# Side-chain requirements for a nanobody against a flavin reductase-like protein

A binder for this site on a flavin reductase-like domain-containing protein from Negativicutes had to accommodate a chemically mixed surface. Aromatic rings, basic and acidic side chains, and exposed backbone lay close together across helices, loops and a strand. The problem was to cover the nonpolar patches without burying polar groups unpartnered.

Target sequence: MNTKDFQPEIFKLFDDQWGILTAGDKGAFNSMTISWGMLGTLWCMPHKGKNVCAVFVNPARYTYGFMEKSDYYTVSFFDNKKYQKALGIMGSKSGRDMDKAKASGLTPKYLEHGVTYKEAEITFVIRKIYRHELQLGQMPADVIEGFYTKGRVPHTMYIGEIIETIR

Starting nanobody (VHH) sequence: QVQLVESGGGLVQAGGSLRLSCAASGFTIINAVVHWYRQAPGKEREWVAAIDPDGGPTHYADSVKGRFTISRDNAKNTVYLQMNSLKPEDTAVYYCNVIQMETSETGLQYWGQGTQVTVSS

In silico complex, binder last:
Amino acid sequence: MNTKDFQPEIFKLFDDQWGILTAGDKGAFNSMTISWGMLGTLWCMPHKGKNVCAVFVNPARYTYGFMEKSDYYTVSFFDNKKYQKALGIMGSKSGRDMDKAKASGLTPKYLEHGVTYKEAEITFVIRKIYRHELQLGQMPADVIEGFYTKGRVPHTMYIGEIIETIR
Amino acid sequence: QVQLVESGGGLVQAGGSLRLSCAASGFTIINAVVHWYRQAPGKEREWVAAIDPDGGPTHYADSVKGRFTISRDNAKNTVYLQMNSLKPEDTAVYYCNVIQMETSETGLQYWGQGTQVTVSS
Repeated sequence: MNTKDFQPEIFKLFDDQWGILTAGDKGAFNSMTISWGMLGTLWCMPHKGKNVCAVFVNPARYTYGFMEKSDYYTVSFFDNKKYQKALGIMGSKSGRDMDKAKASGLTPKYLEHGVTYKEAEITFVIRKIYRHELQLGQMPADVIEGFYTKGRVPHTMYIGEIIETIR
Repeated sequence: QVQLVESGGGLVQAGGSLRLSCAASGFTIINAVVHWYRQAPGKEREWVAAIDPDGGPTHYADSVKGRFTISRDNAKNTVYLQMNSLKPEDTAVYYCNVIQMETSETGLQYWGQGTQVTVSS
């Protein structure tokens, strides 16, 4: 589908509905539920901005190594009412300890550039174009106190260009 | 007191090998996620490899895959980076980044001081 035809309630999409971030390929991949994200426009090359999706991954997460080594990732959204249990498993369990795809009951769908799930209502296939480790010195004190006290590792932001939108 | 000490760097000819060590004191590394990063002069720090806690998988940047191996020795409280088939472009200061897990989602990070690796052509 054309990415511009996707018109969600953007402030409910991540925070309330949640998504699944997946990185890797058919040989090895991992997924996690995400509630932080951004959709928008970045860099005009030559004259039209890229449709982008930004996500945030903590270096402590199993998915982080998959994100660092991969040129692509996917972000998929589900009927939240129907798939609450699956989203819970992907958000609270580590792929270090279990096969999260099998445990969630979601069916992997292998793409040219990454992995998604057949049950997804929409999938963004995303080419990674920028990464940045969040810096404590650039954050408000209340964010530091809430997330990053005691030397807790900051999240890494990934920005990517949406190259395909699958419904 | 928590400390990380990298060692094993040095000067080596292209095609040679080095083994870097990241030794932890003041906590146990068994439940840690360990990343290796490197930084060449005038460049941004680059992620190289990772090893997950206790027997977990390893991951490698494409530029080092097949040449570098990350491993752990819990008895010595140490993580290693075995670097084979070294190339001049591998020249950098190598840093270990140890994340002592608190949950599956976060942990306390520690950085070593860095160890210089120089690969001559």

All structures and outcomes described here were computed, and none was measured. Residues are numbered sequentially along each chain, not by an antibody scheme. Mutations were made in the binder, and each design was compared with its parent, the best design up to that point.

## 1. Pro57 to Glu and Met101 to Leu

Pro57 in CDR2 rested against target Tyr62, and Met101 in CDR3 against target Ala60. Together, the mutations were predicted to be neutral for binding, and the parent was kept.

Glu57 stayed against Tyr62 and hydrogen-bonded to it, while Leu101 still covered Ala60. Binder His35 lost its hydrogen bond to the backbone of target Pro59, which may have offset the gain.

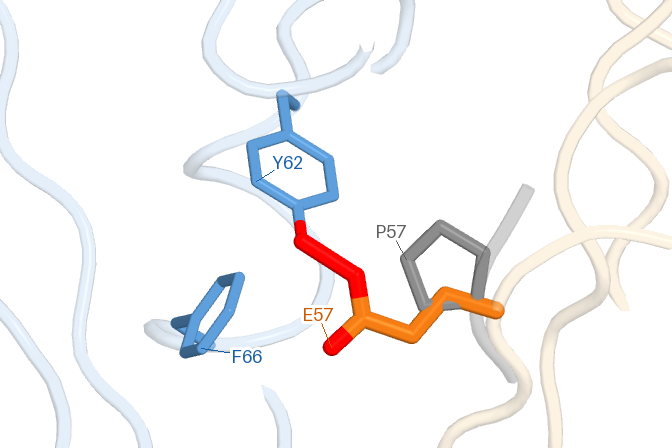
Pro57 to Glu beside target Tyr62 and Phe66, with the old side chain gray, the new one orange and target residues blue. These views use one predicted model apiece and draw its polar contacts as dashes; the description keeps to bonds found in a majority of the models.

## 2. His59 to Phe and Gly107 to Asp

His59 in CDR2 lay against target Gly65 and Phe66, while Gly107 in CDR3 formed a main-chain hydrogen bond with target Val153. The mutations were expected to weaken binding greatly, and the parent was retained.

No reliable complex was modelled. A side chain at 107 may have crowded the backbone pairing, although the larger ring at 59 could also have been responsible.

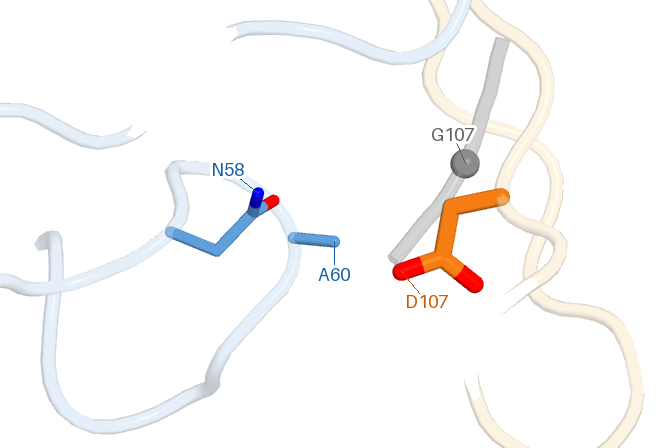
Gly107 to Asp near target Asn58 and Ala60.

## 3. His35 to Phe and Ser104 to Asn

His35 in CDR1 touched target Tyr64 and hydrogen-bonded to the backbone of target Pro59. The backbone of Ser104 in CDR3 bonded to target Arg61. This variant was predicted to bind far worse and was discarded.

Its placement on the target was uncertain. Phenylalanine cannot reproduce the histidine's hydrogen bond, but its effect was not separable from that of Asn104.

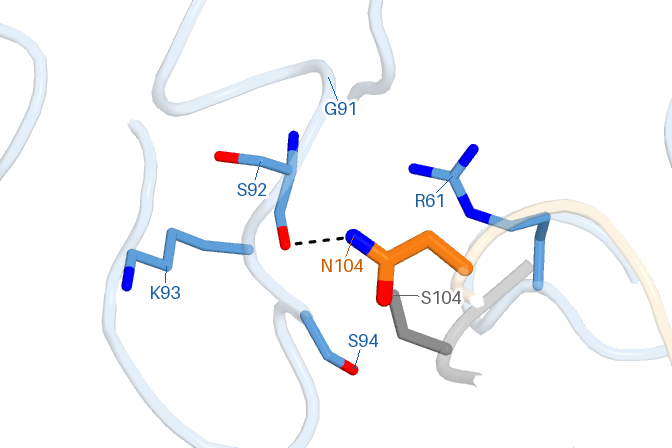
Ser104 to Asn near target Arg61, Ser92 and Lys93.

## 4. Asp52 to Asn and Ile99 to Leu

Asp52 in CDR2 contacted target Tyr62 and formed a salt bridge with target Arg96. Ile99 in CDR3 sat among target Pro59, Ala60 and Val153. With these mutations, predicted affinity fell sharply, and the parent stood.

The model found no dependable binding mode. Asparagine removed the charge facing Arg96, and leucine shifted a branch point within a nonpolar cluster, so either seemingly conservative change could have mattered.

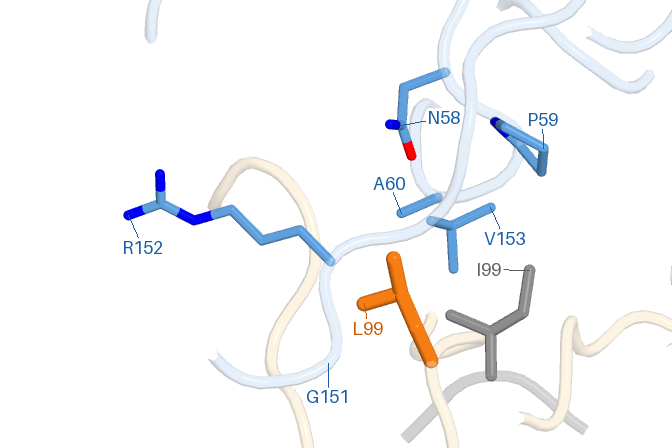
Ile99 to Leu among target Pro59, Ala60 and Val153.

## 5. His59 to Ile and Glu102 to Asp

His59 bordered target Gly65 and Phe66, and Glu102 in CDR3 lay along target Arg152 in a salt bridge. The mutations were predicted to favor complex formation strongly, and this design became the parent.

Ile59 kept its neighbors and also reached target Lys69, while the shorter Asp102 preserved the salt bridge. In the binder framework, Trp47 met target Gly65, and Asp62 exchanged an unfavorable approach to target Asp71 for a salt bridge with Lys69. Binder Ser104 and Glu105 lost contact with target Arg61. Better seating against the helix plausibly explained the gain, though neither mutation was tested alone.

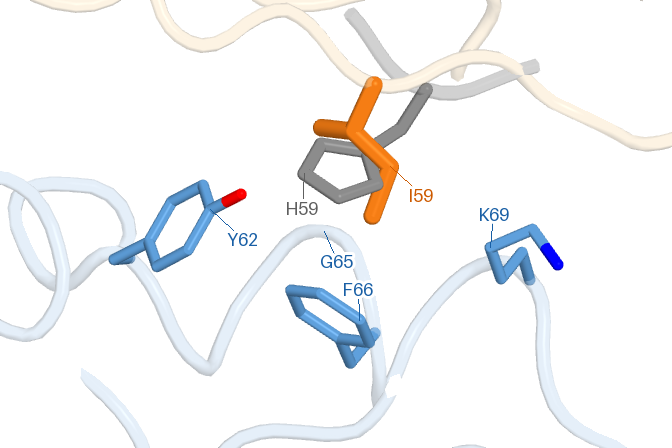
His59 to Ile beside target Gly65, Phe66 and Lys69.

## 6. Ile59 to His and Ile99 to Val

Ile59 covered target Gly65, Phe66 and Lys69, and Ile99 contacted target Pro59, Ala60 and Val153. Applied to this parent, the mutations were predicted to be highly detrimental and were not adopted.

No trustworthy pose emerged. Histidine at 59 had supported a complex in the starting design, which cast suspicion on the smaller Val99, although the reversion may have contributed.

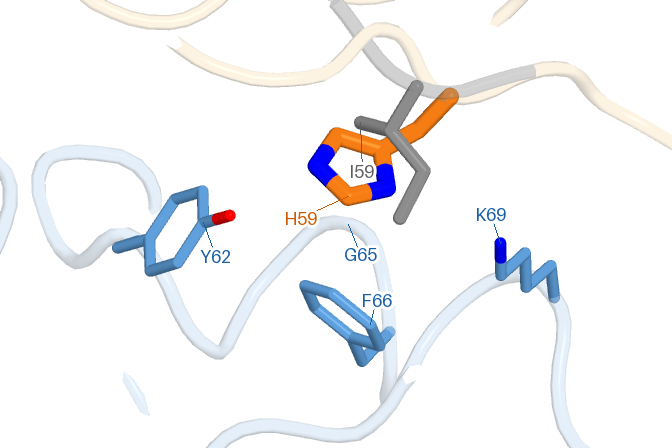
Ile59 to His beside target Gly65, Phe66 and Lys69.

## 7. Ile59 to Leu and Gln109 to Arg

Ile59 lay along the target helix at Gly65, Phe66 and Lys69, and Gln109 in CDR3 touched target Val153. Modelling suggested that the mutations strengthened binding, and both were carried into a new parent.

Leu59 kept the same partners. Arg109 stayed against Val153, made a main-chain hydrogen bond with target Gly151, and took over the salt bridge to target Glu133 from binder Arg45. Binder Glu105 also regained target Arg61. Arginine probably suited this position by combining a nonpolar stem with a charge that reached Glu133, but Leu59 may have shared in the gain.

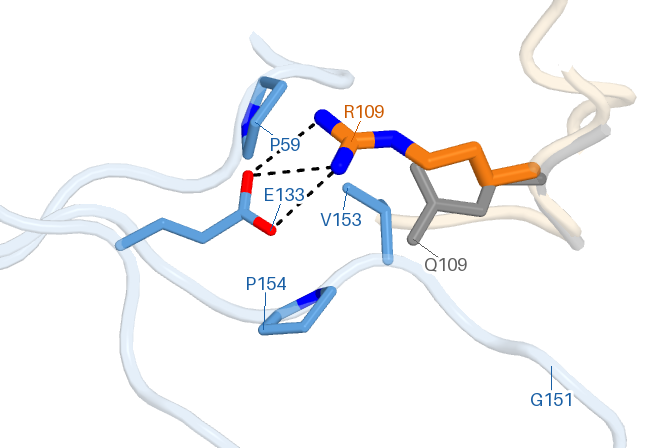
Gln109 to Arg near target Glu133, Gly151 and Val153.

## 8. His35 to Lys and Pro53 to Tyr

His35 engaged target Tyr64 and the backbone of target Pro59, while Pro53 in CDR2 only grazed target Arg96. The variant was computed to bind far worse, leaving the parent in place.

It could not be positioned reliably. Lysine may have fitted poorly where the compact histidine ring had been, or Tyr53 may have reshaped CDR2.

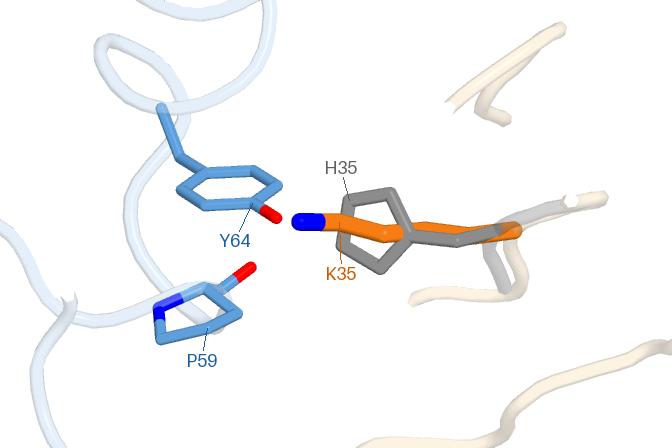
His35 to Lys near target Pro59 and Tyr64, with the variant laid onto the parent's pose.

## 9. Asp52 to Tyr and Leu59 to Val

Asp52 was paired with target Arg96, and Leu59 covered target Gly65, Phe66 and Lys69. These mutations lowered predicted affinity greatly and were not kept.

Val59 retained its partners. Tyr52 lay against target Arg61 and Tyr62 and hydrogen-bonded to the backbone there and at Gly65, but the Arg96 salt bridge disappeared. Binder Pro57, Glu105 and Thr106 lost contacts, and binder Lys65 approached the like-charged target Lys69. The new hydrogen bonds apparently did not repay these costs.

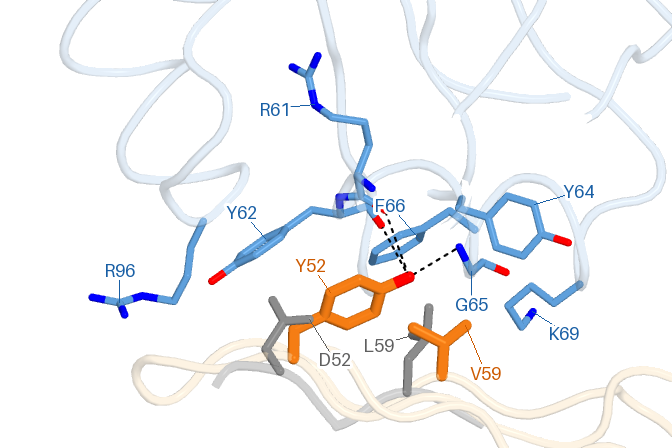
Asp52 to Tyr and Leu59 to Val near target Arg61, Tyr62, Phe66 and Arg96.

## 10. Thr106 to His and Gly107 to Phe

In CDR3, Thr106 hydrogen-bonded to target Asn58, and Gly107 paired with the backbone of target Val153. The mutations were predicted to disfavor complex formation strongly, so the parent remained.

No well-defined complex resulted. Adjacent rings were probably too bulky for a segment running so close to the target.

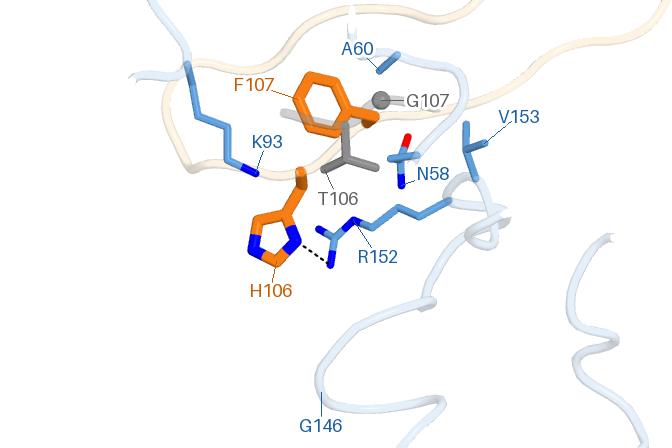
Thr106 to His and Gly107 to Phe near target Asn58, Ala60 and Val153.

## 11. Pro57 to Val and Leu108 to Gly

Pro57 touched target Tyr62 and Arg96, while Leu108 in CDR3 rested against target Lys150 and Arg152. The pair was predicted to be very harmful to binding and was dropped.

The binding mode was unresolved. Position 57 had accepted glutamate in design 1, so Gly108 was the likelier cause, as it removed a nonpolar contact and could loosen the loop.

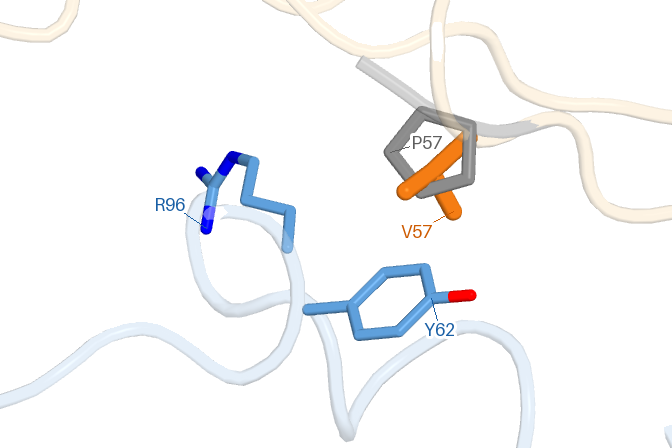
Pro57 to Val near target Tyr62 and Arg96, with the variant laid onto the parent's pose.

## 12. His35 to Phe and Leu108 to His

His35 contacted target Pro59 and Tyr64, and Leu108 lay across target Lys150 and Arg152. The expectation from modelling was much weaker binding, and the parent was unchanged.

The model gave no credible placement. Phe35 had behaved similarly alongside a different mutation in design 3, so the result said little about His108 itself.

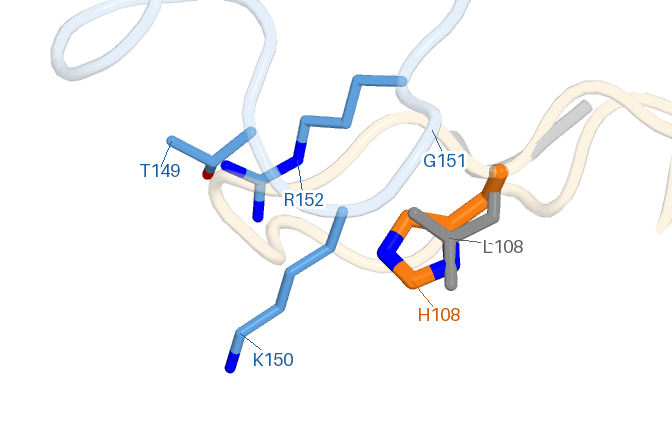
Leu108 to His near target Lys150 and Arg152, with the variant laid onto the parent's pose.

## 13. Gly107 to Ala and Arg109 to Gln

Gly107 paired with the backbone of target Val153, and Arg109 engaged target Glu133, Gly151 and Val153. This variant was predicted to bind far worse and was set aside.

No dependable pose was obtained. Gln109 gave up the salt bridge but had allowed a complex in earlier parents, suggesting that even a methyl group at 107 was hard to accommodate.

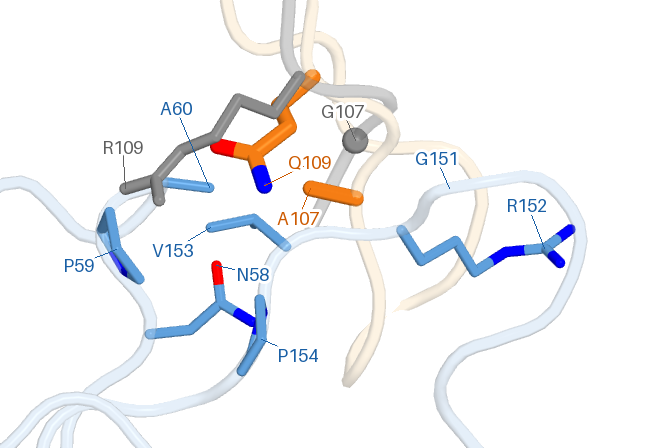
Gly107 to Ala and Arg109 to Gln near target Ala60, Gly151 and Val153.

## 14. Asp52 to Tyr and Met101 to Ile

Asp52 formed its salt bridge with target Arg96, and Met101 touched target Ala60. With these mutations, computed affinity dropped steeply, and the parent was retained.

The complex was poorly defined. Loss of the acid at 52 again accompanied a large decline, though the β-branched Ile101 may have added to it.

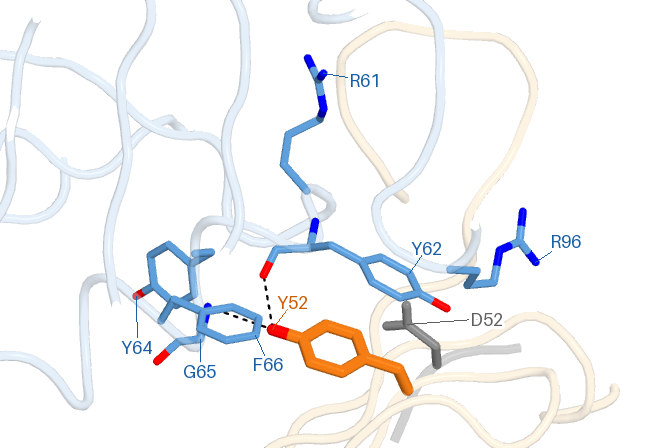
Asp52 to Tyr near target Arg61, Tyr62 and Arg96.

## 15. Asp102 to Glu and Arg109 to Leu

Asp102 formed a salt bridge with target Arg152, and Arg109 with target Glu133. The mutations were predicted to disfavor the complex markedly and were not carried forward.

Glu102 still paired with Arg152. Leu109 kept the contacts with target Gly151 and Val153, but Glu133 returned to binder Arg45, which apparently was an inadequate substitute. The longer acid may also have shifted the fit, since binder Pro57, Leu59 and Thr106 lost contacts.

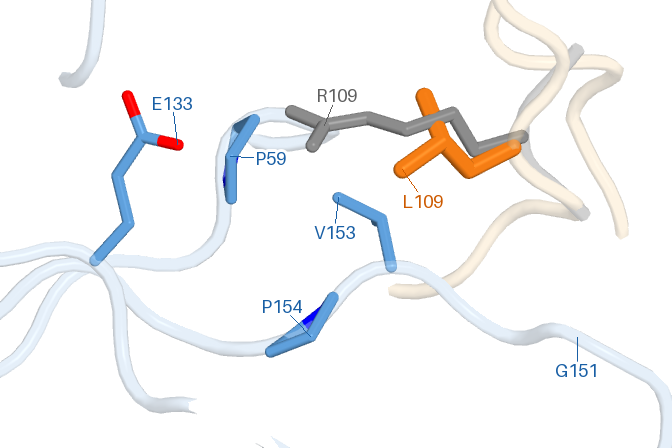
Arg109 to Leu near target Glu133, Gly151 and Val153.

## 16. Thr106 to Met and Arg109 to Val

Thr106 hydrogen-bonded to target Asn58, and Arg109 reached past target Val153 to Glu133. Applied together, the mutations were predicted to be strongly detrimental, and the parent stood.

Met106 lay against target Asn58 and Phe147 without the hydrogen bond. Val109 kept target Gly151 and Val153 but ceded Glu133 to binder Arg45, and binder Leu108 lost target Arg152. Nonpolar contact seemingly could not replace the polar interactions.

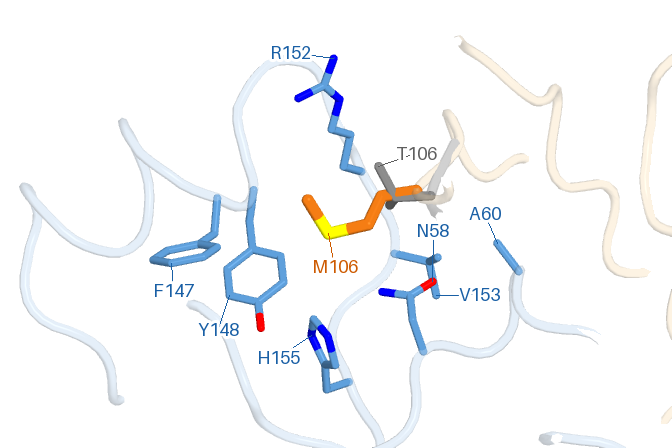
Thr106 to Met near target Asn58 and Phe147.

## What the predictions favored

Design 7 was the best overall. It differed from the start by His59 to Leu, Glu102 to Asp and Gln109 to Arg, and was predicted to bind far better, through a confidently modelled interface.

Final sequence: QVQLVESGGGLVQAGGSLRLSCAASGFTIINAVVHWYRQAPGKEREWVAAIDPDGGPTLYADSVKGRFTISRDNAKNTVYLQMNSLKPEDTAVYYCNVIQMDTSETGLRYWGQGTQVTVSS

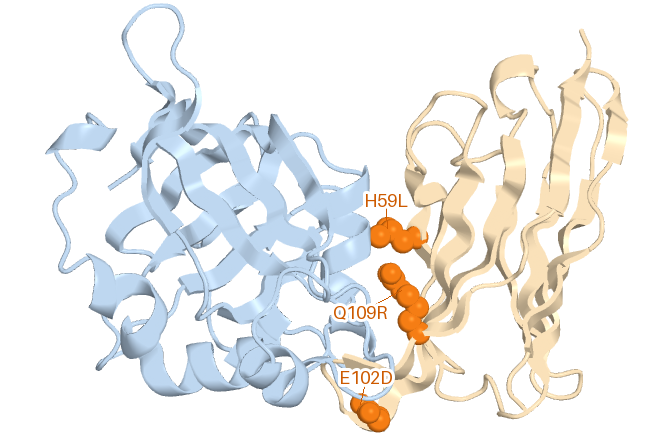
The final complex, with the target pale blue, the binder pale orange and side chains that differ from the start as orange spheres.

Because mutations came in pairs, preferences at single positions remained inferences. The predictions favored complementary charges: binder Asp52 for target Arg96, Asp62 for Lys69, Asp102 for Arg152, Glu105 for Arg61, and Arg109 for Glu133.

They also favored aliphatic side chains on the nonpolar surfaces, with binder Leu59 against the helix at target Gly65 and Phe66, Ile99 among target Pro59, Ala60 and Val153, and Leu108 along target Lys150 and Arg152. Close polar contacts came from binder His35 at the target Pro59 backbone, binder Thr106 at target Asn58, and the main chain of binder Gly107 and Arg109 along target Val153 and Gly151. Binder positions 57 and 101 tolerated some change.

The predictions argued against removing the charge at binder position 52 or 109, replacing His35, reshaping Ile99, stripping back Leu108, enlarging Thr106, or placing a side chain at 107.